Engineer: The surface this binder covers is a stretch of helix rich in nonpolar and basic side chains, together with a neighbouring loop and strand. It belongs to an SRPBCC family protein from a Chloroflexota bacterium, possibly just one domain of it.

The target sequence is: MIAGTGSRFQGRDDIVVHAPARILWQLISDSYELPSWGPPVKSVEVMTTADDAEKLGTARRVHAEFGGKSGYFLEHRVEHVDGRKIGYLIDEESFGLAGLVLRPGFSLELEPKGDQTTRVIFSFFHDPRGFKGRIMNPLIKRQQRRNRLAALASLKRRAEDMVGLQSPDDPPWHKAPSSLA

The starting design, a helical minibinder of 93 residues, is: SNSPYDAEIEALTEEILALLKLLMGDDDDVTDEDMKDAIAQLGAGFSDSDEAYEREFTKTFAAPEDAKIMNKVIKLLKKLNKVFRKKMARAAA

Modelled complex:
């Protein structure tokens, strides 16, 4: 079951990130962070309210590149649990996905596993559109999984780099030199 | 007995299913029977514009190894459509 998209679950992947949930929340909930960790995303335009906070219903235009083809996704936030979860429904896109799927969407969820450790869960949703969508769905799901895994790995790298810049005061010391080749 | 076109349709449908199974994972809940029905229905109406659309989508999004499999599926769907058209033309004669 999906809470905000109205479509069927198609797959999920997760990753353990050595960062506090608040760092991950900053990265996933601020749409302008997407280019820093979402490899196909080139830029984002957020349709903000008067208070500029992204919330349920906030729309964004995401510019992305796949296979050398530039395009966009117009999507809006359909699920928001502060500090824990966001979900988006894709309203329009330029890549021809609409011919194969109905109500495509996704969610990102944070499970704190300790003060400095968070599990990030990335889930995709859609209904296959007609016989063509049903035949193509195995390919779509494989590419979705590749996209999820790449995005999760990049998010992990980005978040753990941010923790390195915000580390608490540590005693200064040097590691012993690595054994040389 | 069944038309020789029906045997060829079944054989092509089974071949397409076998290729699609190379792309499927353990979390796919579609039965073989549902997939064969979708293959036959798509094949029966598979137009030149369907072929172009599916080839372009595959080129844009699929990894090379998956694209190789899907391009074989598309070729077989085109062949399946031709068999359906021959069957329909004979029934009308």
């Amino acid at each position: 079951m999906i809470a905000g998209t109205g479509s069927r679950f198609q797959g999920r992947d997760d990753i353990v990130v050595h960062a506090p949930a608040r760092i991950l929340w900053q990265l996933i909930s601020d749409s302008y962070e997407l280019p820093s960790w979402g490899p196909p995303v080139k830029s984002v335009e957020v349709m903000t309210t008067a208070d500029d906070a992204e919330k349920l219903g906030t729309a964004r235009r995401v510019h992305a590149e796949f296979g050398g083809k530039s395009g966009y996704f117009l999507e809006h936030r359909v699920e928001h649990v502060d500090g824990r979860k966001i979900g988006y429904l894709i309203d329009e896109e330029s890549f021809g996905l609409a011919g194969l799927v109905l109500r495509p969407g996704f969610s990102l969820e944070l499970e704190p596993k300790g003060d400095q450790t968070t599990r990030v869960i990335f889930s995709f949703f859609h209904d296959p559109r007609g016989f063509k969508g049903r035949i193509m769905n195995p390919l779509i799901k494989r590419q979705q999984r590749r996209n999820r895994l790449a995005a999760l790995a990049s998010l992990k790298r980005r978040a753990e780099d941010m923790v390195g810049l915000q580390s608490p005061d540590d005693p200064p010391w040097h590691k012993a030199p690595s054994s040389l080749a | 007995s069944n038309s020789p076109y029906d045997a060829e349709i079944e054989a092509l449908t089974e071949e397409i299913l076998a290729l699609l199974k190379l792309l499927m994972g353990d979390d796919d809940d579609v039965t073989d029977e549902d997939m064969k029905d979708a293959i036959a229905q798509l094949g029966a109406g598979f137009s030149d514009s369907d072929e172009a659309y599916e080839r372009e989508f595959t080129k844009t999004f699929a990894a090379p190894e998956d694209a190789k499999i899907m391009n074989k599926v598309i070729k077989l769907l085109k062949k399946l459509n031709k068999v359906f058209r021959k069957k329909m033309a004979r029934a009308a004669a």

Analyst: Every structure and effect here is computed from a prediction of the interface, not measured. Each round puts one mutation into the template, the best design so far, and is judged against it.

Engineer: Estimate whether binder Phe61 to Asp improves, impairs or maintains binding.

Analyst: It likely impairs it severely. Phe61, in the third helix, rests against the target's Phe66 and Phe95, and with Asp the complex has no reliable predicted arrangement. A small, charged group is probably a poor partner for those rings.

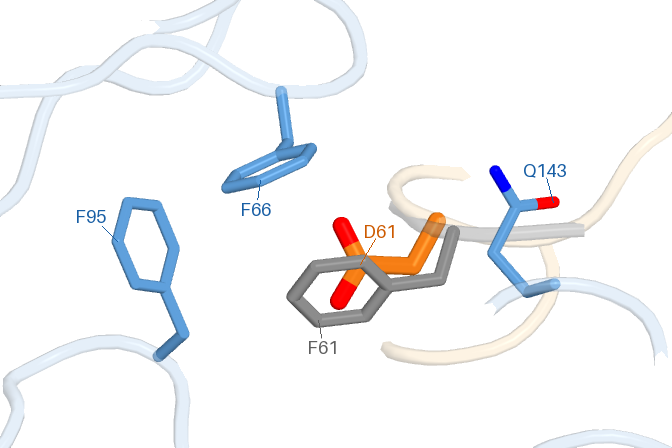
Phe61 to Asp, overlaid on the template's pose near target Phe66, Phe95 and Gln143, with the old side chain gray, the new one orange and target residues blue. The close-ups each come from a single predicted structure, whose polar contacts are dashed; a bond that most other predictions lack is treated as absent in the text.

Engineer: Does Asp27 to Phe compromise binding relative to the template?

Analyst: Yes, the predicted loss is large. Asp27, in the loop after the first helix, forms a salt bridge with target Lys141. With Phe, the binder's placement becomes uncertain, perhaps because a bulky, neutral ring cannot pair with that charge.

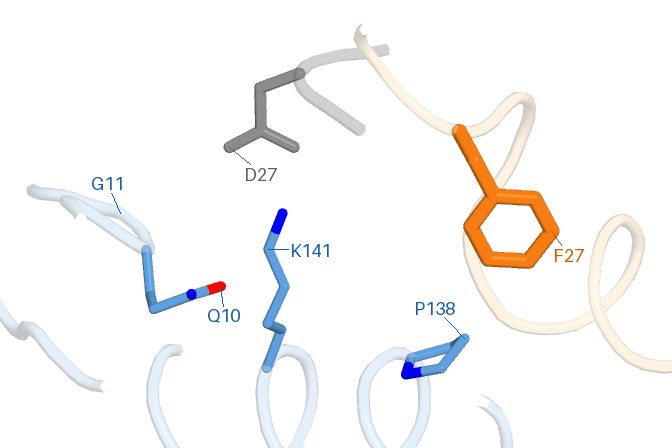
Asp27 to Phe, overlaid on the template's pose near target Gln10, Pro138 and Lys141.

Engineer: After Phe57 to Met, does the binder attach better than before?

Analyst: No, it is expected to attach less well. Phe57, in the third helix, nestles among the target's Leu97, Leu100, Met136 and Ile140. Met keeps the leucines and reaches Gly96 but loses Met136 and Ile140, while other contacts shift. The slimmer chain seems unable to span this hollow.

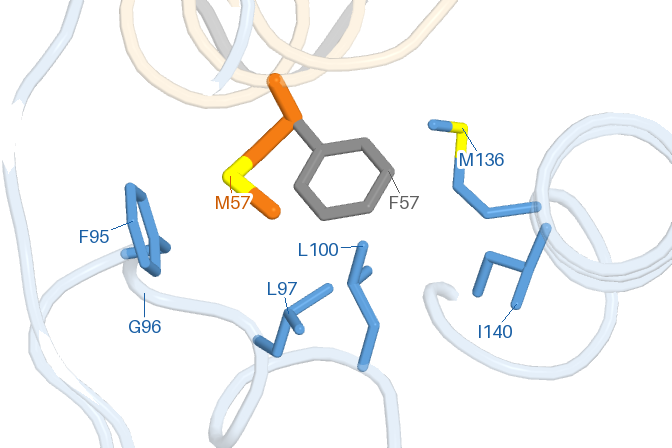
Phe57 to Met, with target Leu97, Leu100, Met136 and Ile140.

Engineer: What is your estimate for Thr60 to Trp?

Analyst: It likely impairs binding greatly. Thr60, also in the third helix, lies against target Phe66 and Lys69. The Trp variant finds no dependable docking position, possibly because its double ring is too large for the space.

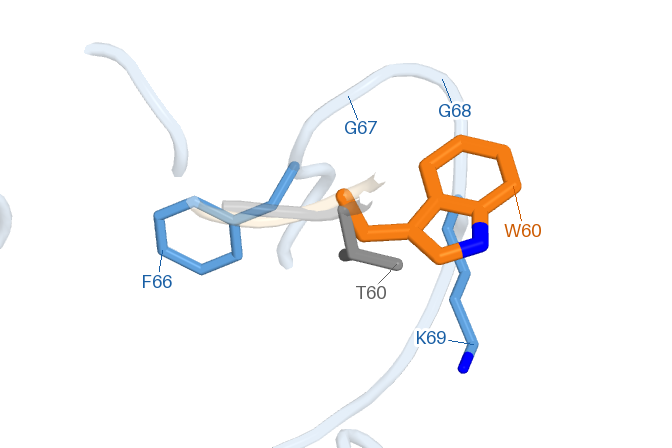
Thr60 to Trp, overlaid on the template's pose beside target Phe66 through Lys69.

Engineer: Does Gln41 to Asn compromise binding?

Analyst: No, it is a predicted improvement, and this becomes the template. Both amides touch target Phe131 from the second helix. Elsewhere, binder Met35 now meets target Ile135, and binder Tyr53 settles against target Gly99. The shorter side chain may let the binder sit more snugly.

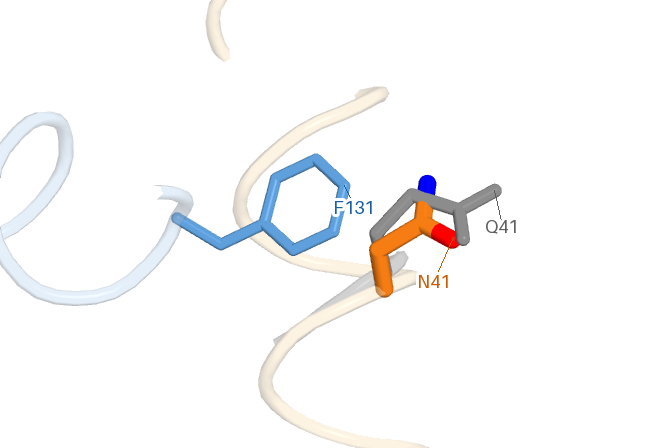
Gln41 to Asn, beside target Phe131.

Engineer: With Asn41 in place, does Asp66 to Tyr make the binder attach better?

Analyst: No, far less well in the prediction. The binder's Asp66, in the fourth helix, forms salt bridges with target Arg142 and Arg146. Tyr leaves the binding mode unresolved, presumably because it adds bulk and removes the charge that suits those arginines.

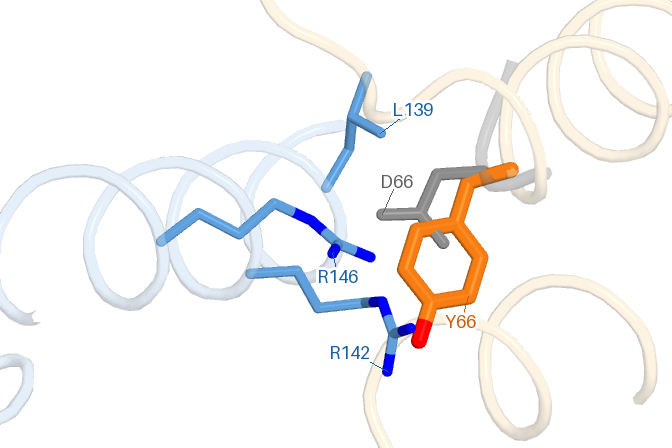
Asp66 to Tyr, overlaid on the template's pose near target Leu139, Arg142 and Arg146.

Engineer: Estimate the effect of Glu56 to Ser.

Analyst: It likely impairs binding sharply. Glu56, in the third helix, makes a salt bridge with target Lys69, whereas Ser offers only a hydrogen bond to it. That suggests the charge matters, and a polar contact alone falls short.

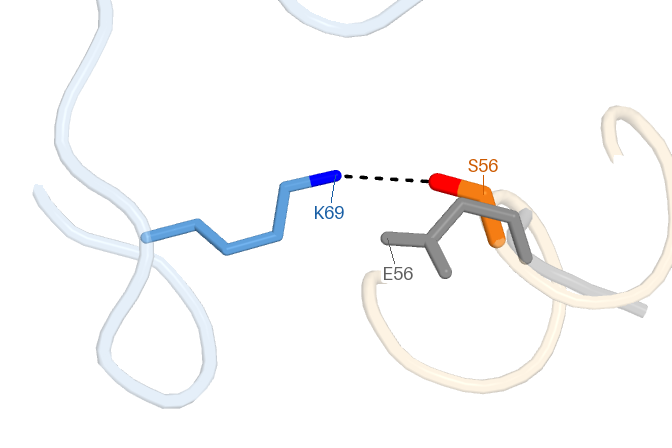
Glu56 to Ser, beside target Lys69.

Engineer: Does Phe61 to Met compromise binding?

Analyst: Yes, heavily, as modelled. In this template Phe61 contacts target Phe66 and Phe95, and its backbone hydrogen-bonds to target Gln143. Met, like Asp, yields no trustworthy placement. Since Met is nonpolar too, the ring's size and flat shape appear to matter.

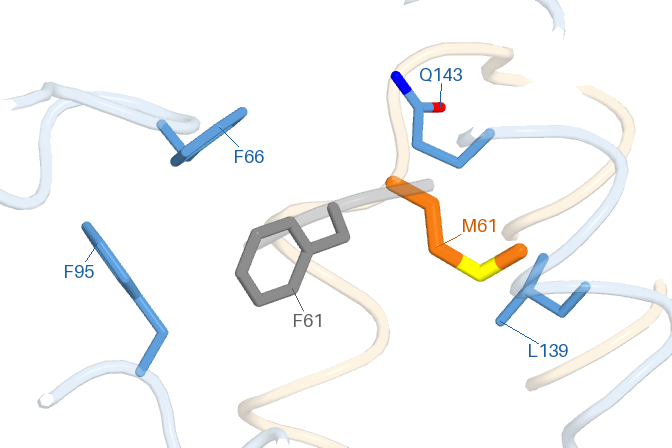
Phe61 to Met, overlaid on the template's pose near target Phe66, Phe95, Leu139 and Gln143.

Engineer: After Glu54 to Leu, does the binder attach better?

Analyst: Yes, it is predicted to, so Leu54 joins Asn41 in the template. From the third helix, Glu54 touches target Lys132 and Met136 without a salt bridge. Leu touches only Met136, and is plausibly a better match for that greasy side chain. Elsewhere, binder Asp37 pairs with target Arg134 and binder Phe57 reaches target Gly96, while binder Thr58 leaves target Leu139.

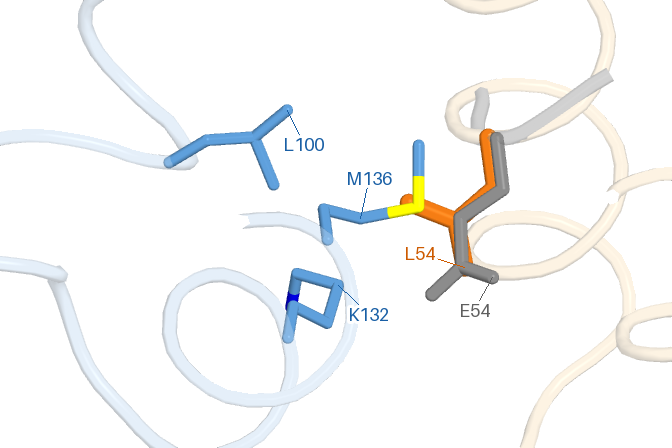
Glu54 to Leu, with target Leu100, Lys132 and Met136.

Engineer: Would Phe57 to Leu improve, impair or maintain binding?

Analyst: It likely impairs it badly. Phe57 now spans target Gly96, Leu97, Leu100, Met136 and Ile140, and with Leu no convincing complex emerges. Taken with the Met result, this implies that smaller nonpolar side chains underfill the hollow.

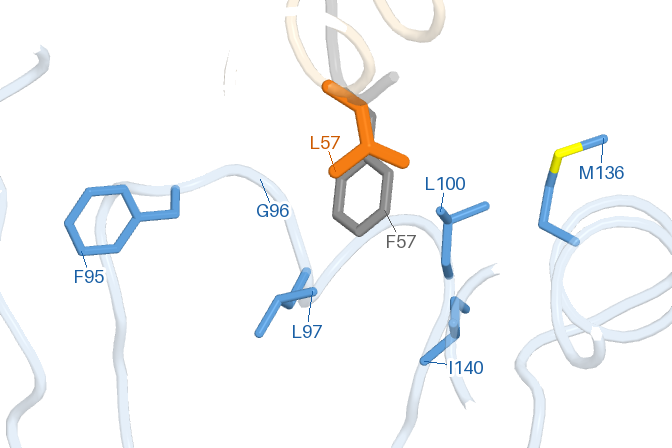
Phe57 to Leu, with target Phe95, Leu97, Leu100, Met136 and Ile140.

Engineer: Does Glu65 to Met compromise binding?

Analyst: No, predicted binding about matches the template's, so Glu stays. Glu65, in the fourth helix, has a salt bridge with target Arg146, while Met makes no lasting contact. The bridge may be dispensable because binder Asp66 also engages that arginine.

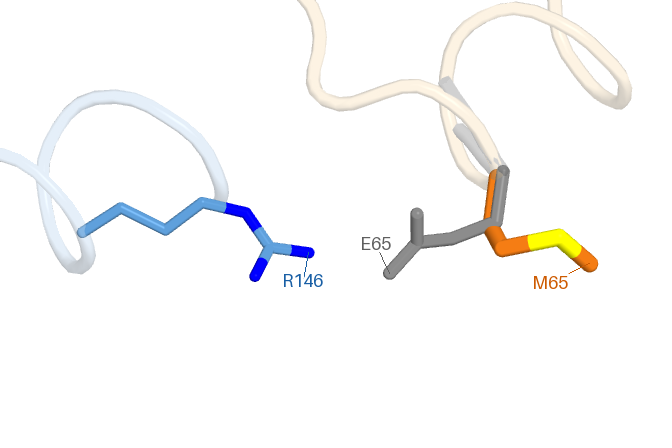
Glu65 to Met, near target Arg146.

Engineer: Does the binder attach better after Asp37 to Glu?

Analyst: No, it is expected to attach about as before, and the template keeps Asp. Either acid bridges from the second helix to target Arg134, whose flexible side chain can probably accommodate the extra length.

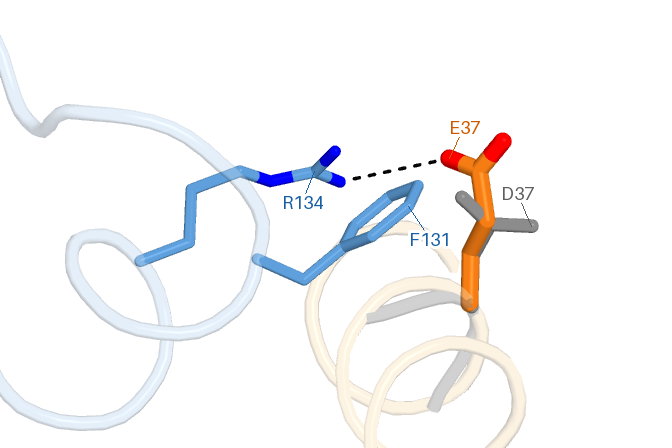
Asp37 to Glu, near target Phe131 and Arg134.

Engineer: How do you estimate Leu54 to Asn affects binding?

Analyst: It likely impairs it. Asn keeps Leu's contact with target Met136 and adds target Lys132, much as Glu did. Binder Thr58 regains target Leu139, but binder Met35 loses target Ile135 and Pro138, and binder Thr60 loses target Phe66. With both Glu and Asn behind Leu, nonpolar character seems more useful here than merely removing the charge.

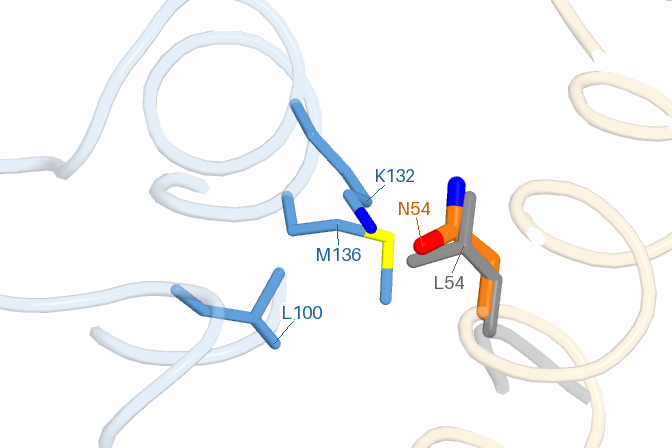
Leu54 to Asn, with target Leu100, Lys132 and Met136.

Engineer: Does Thr60 to Ile compromise binding?

Analyst: No, the two are about level in the prediction, so Thr remains. Ile preserves the contacts with target Phe66 and Lys69, and its backbone gains a hydrogen bond to the backbone of target Gly67, without evident benefit. Thr and Ile are both compact and branched, which may be why they fit where Trp does not.

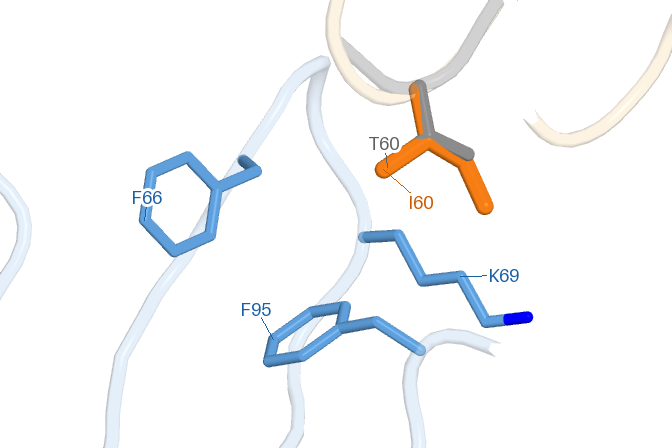
Thr60 to Ile, with target Phe66, Lys69 and Phe95.

Engineer: After Asn41 to Val, does the binder attach better?

Analyst: No, about as before in the model, and Asn is retained. Val also touches target Phe131. Binder Met35, Asp37 and Thr60 lose their respective contacts with target Pro138, Arg134 and Lys69, and the contacts do not explain why that costs so little. Since Val equals Asn, and Asn beats Gln, shortness may count for more than polarity.

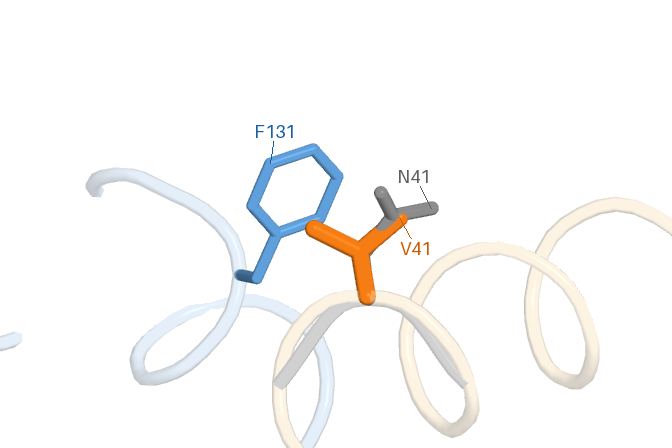
Asn41 to Val, beside target Phe131.

Engineer: Which design is best overall?

Analyst: The one carrying Gln41 to Asn and Glu54 to Leu. It is predicted to bind far better than the starting design, with a confidently modelled interface.

Its sequence is: SNSPYDAEIEALTEEILALLKLLMGDDDDVTDEDMKDAIANLGAGFSDSDEAYLREFTKTFAAPEDAKIMNKVIKLLKKLNKVFRKKMARAAA

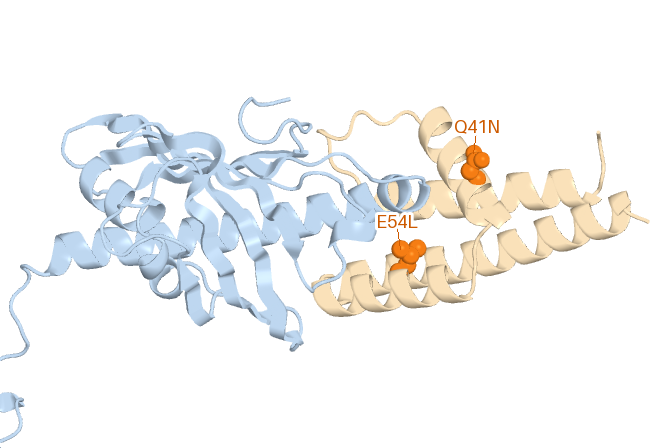
The final complex, with the target pale blue, the binder pale orange and the side chains changed by Gln41 to Asn and Glu54 to Leu as orange spheres.

Engineer: So what does this target want from a binder?

Analyst: The predictions favor a nonpolar core anchored by aromatic rings: binder Phe57 among target Leu97, Leu100, Met136 and Ile140, and binder Phe61 against target Phe66 and Phe95. Around these, they favor Leu at binder position 54, a short side chain at 41 and a compact, branched one at 60. Binder Leu20, Leu23, Leu42, Tyr53 and Met70 also line the interface, but their importance is untested.

Facing the target's basic residues, the predictions favor acids, especially binder Glu56 for target Lys69 and binder Asp66 for target Arg142 and Arg146. Binder Asp27 is also worth keeping, although in the final model it is neighbouring Asp28 that pairs with target Lys141. Binder position 37 accepts either acid, and 65 can do without one.

The changes to avoid, on these predictions, are shrinking either phenylalanine anchor, putting a polar residue at 54, removing the charge at 56, and placing bulky rings at 27, 60 or 66.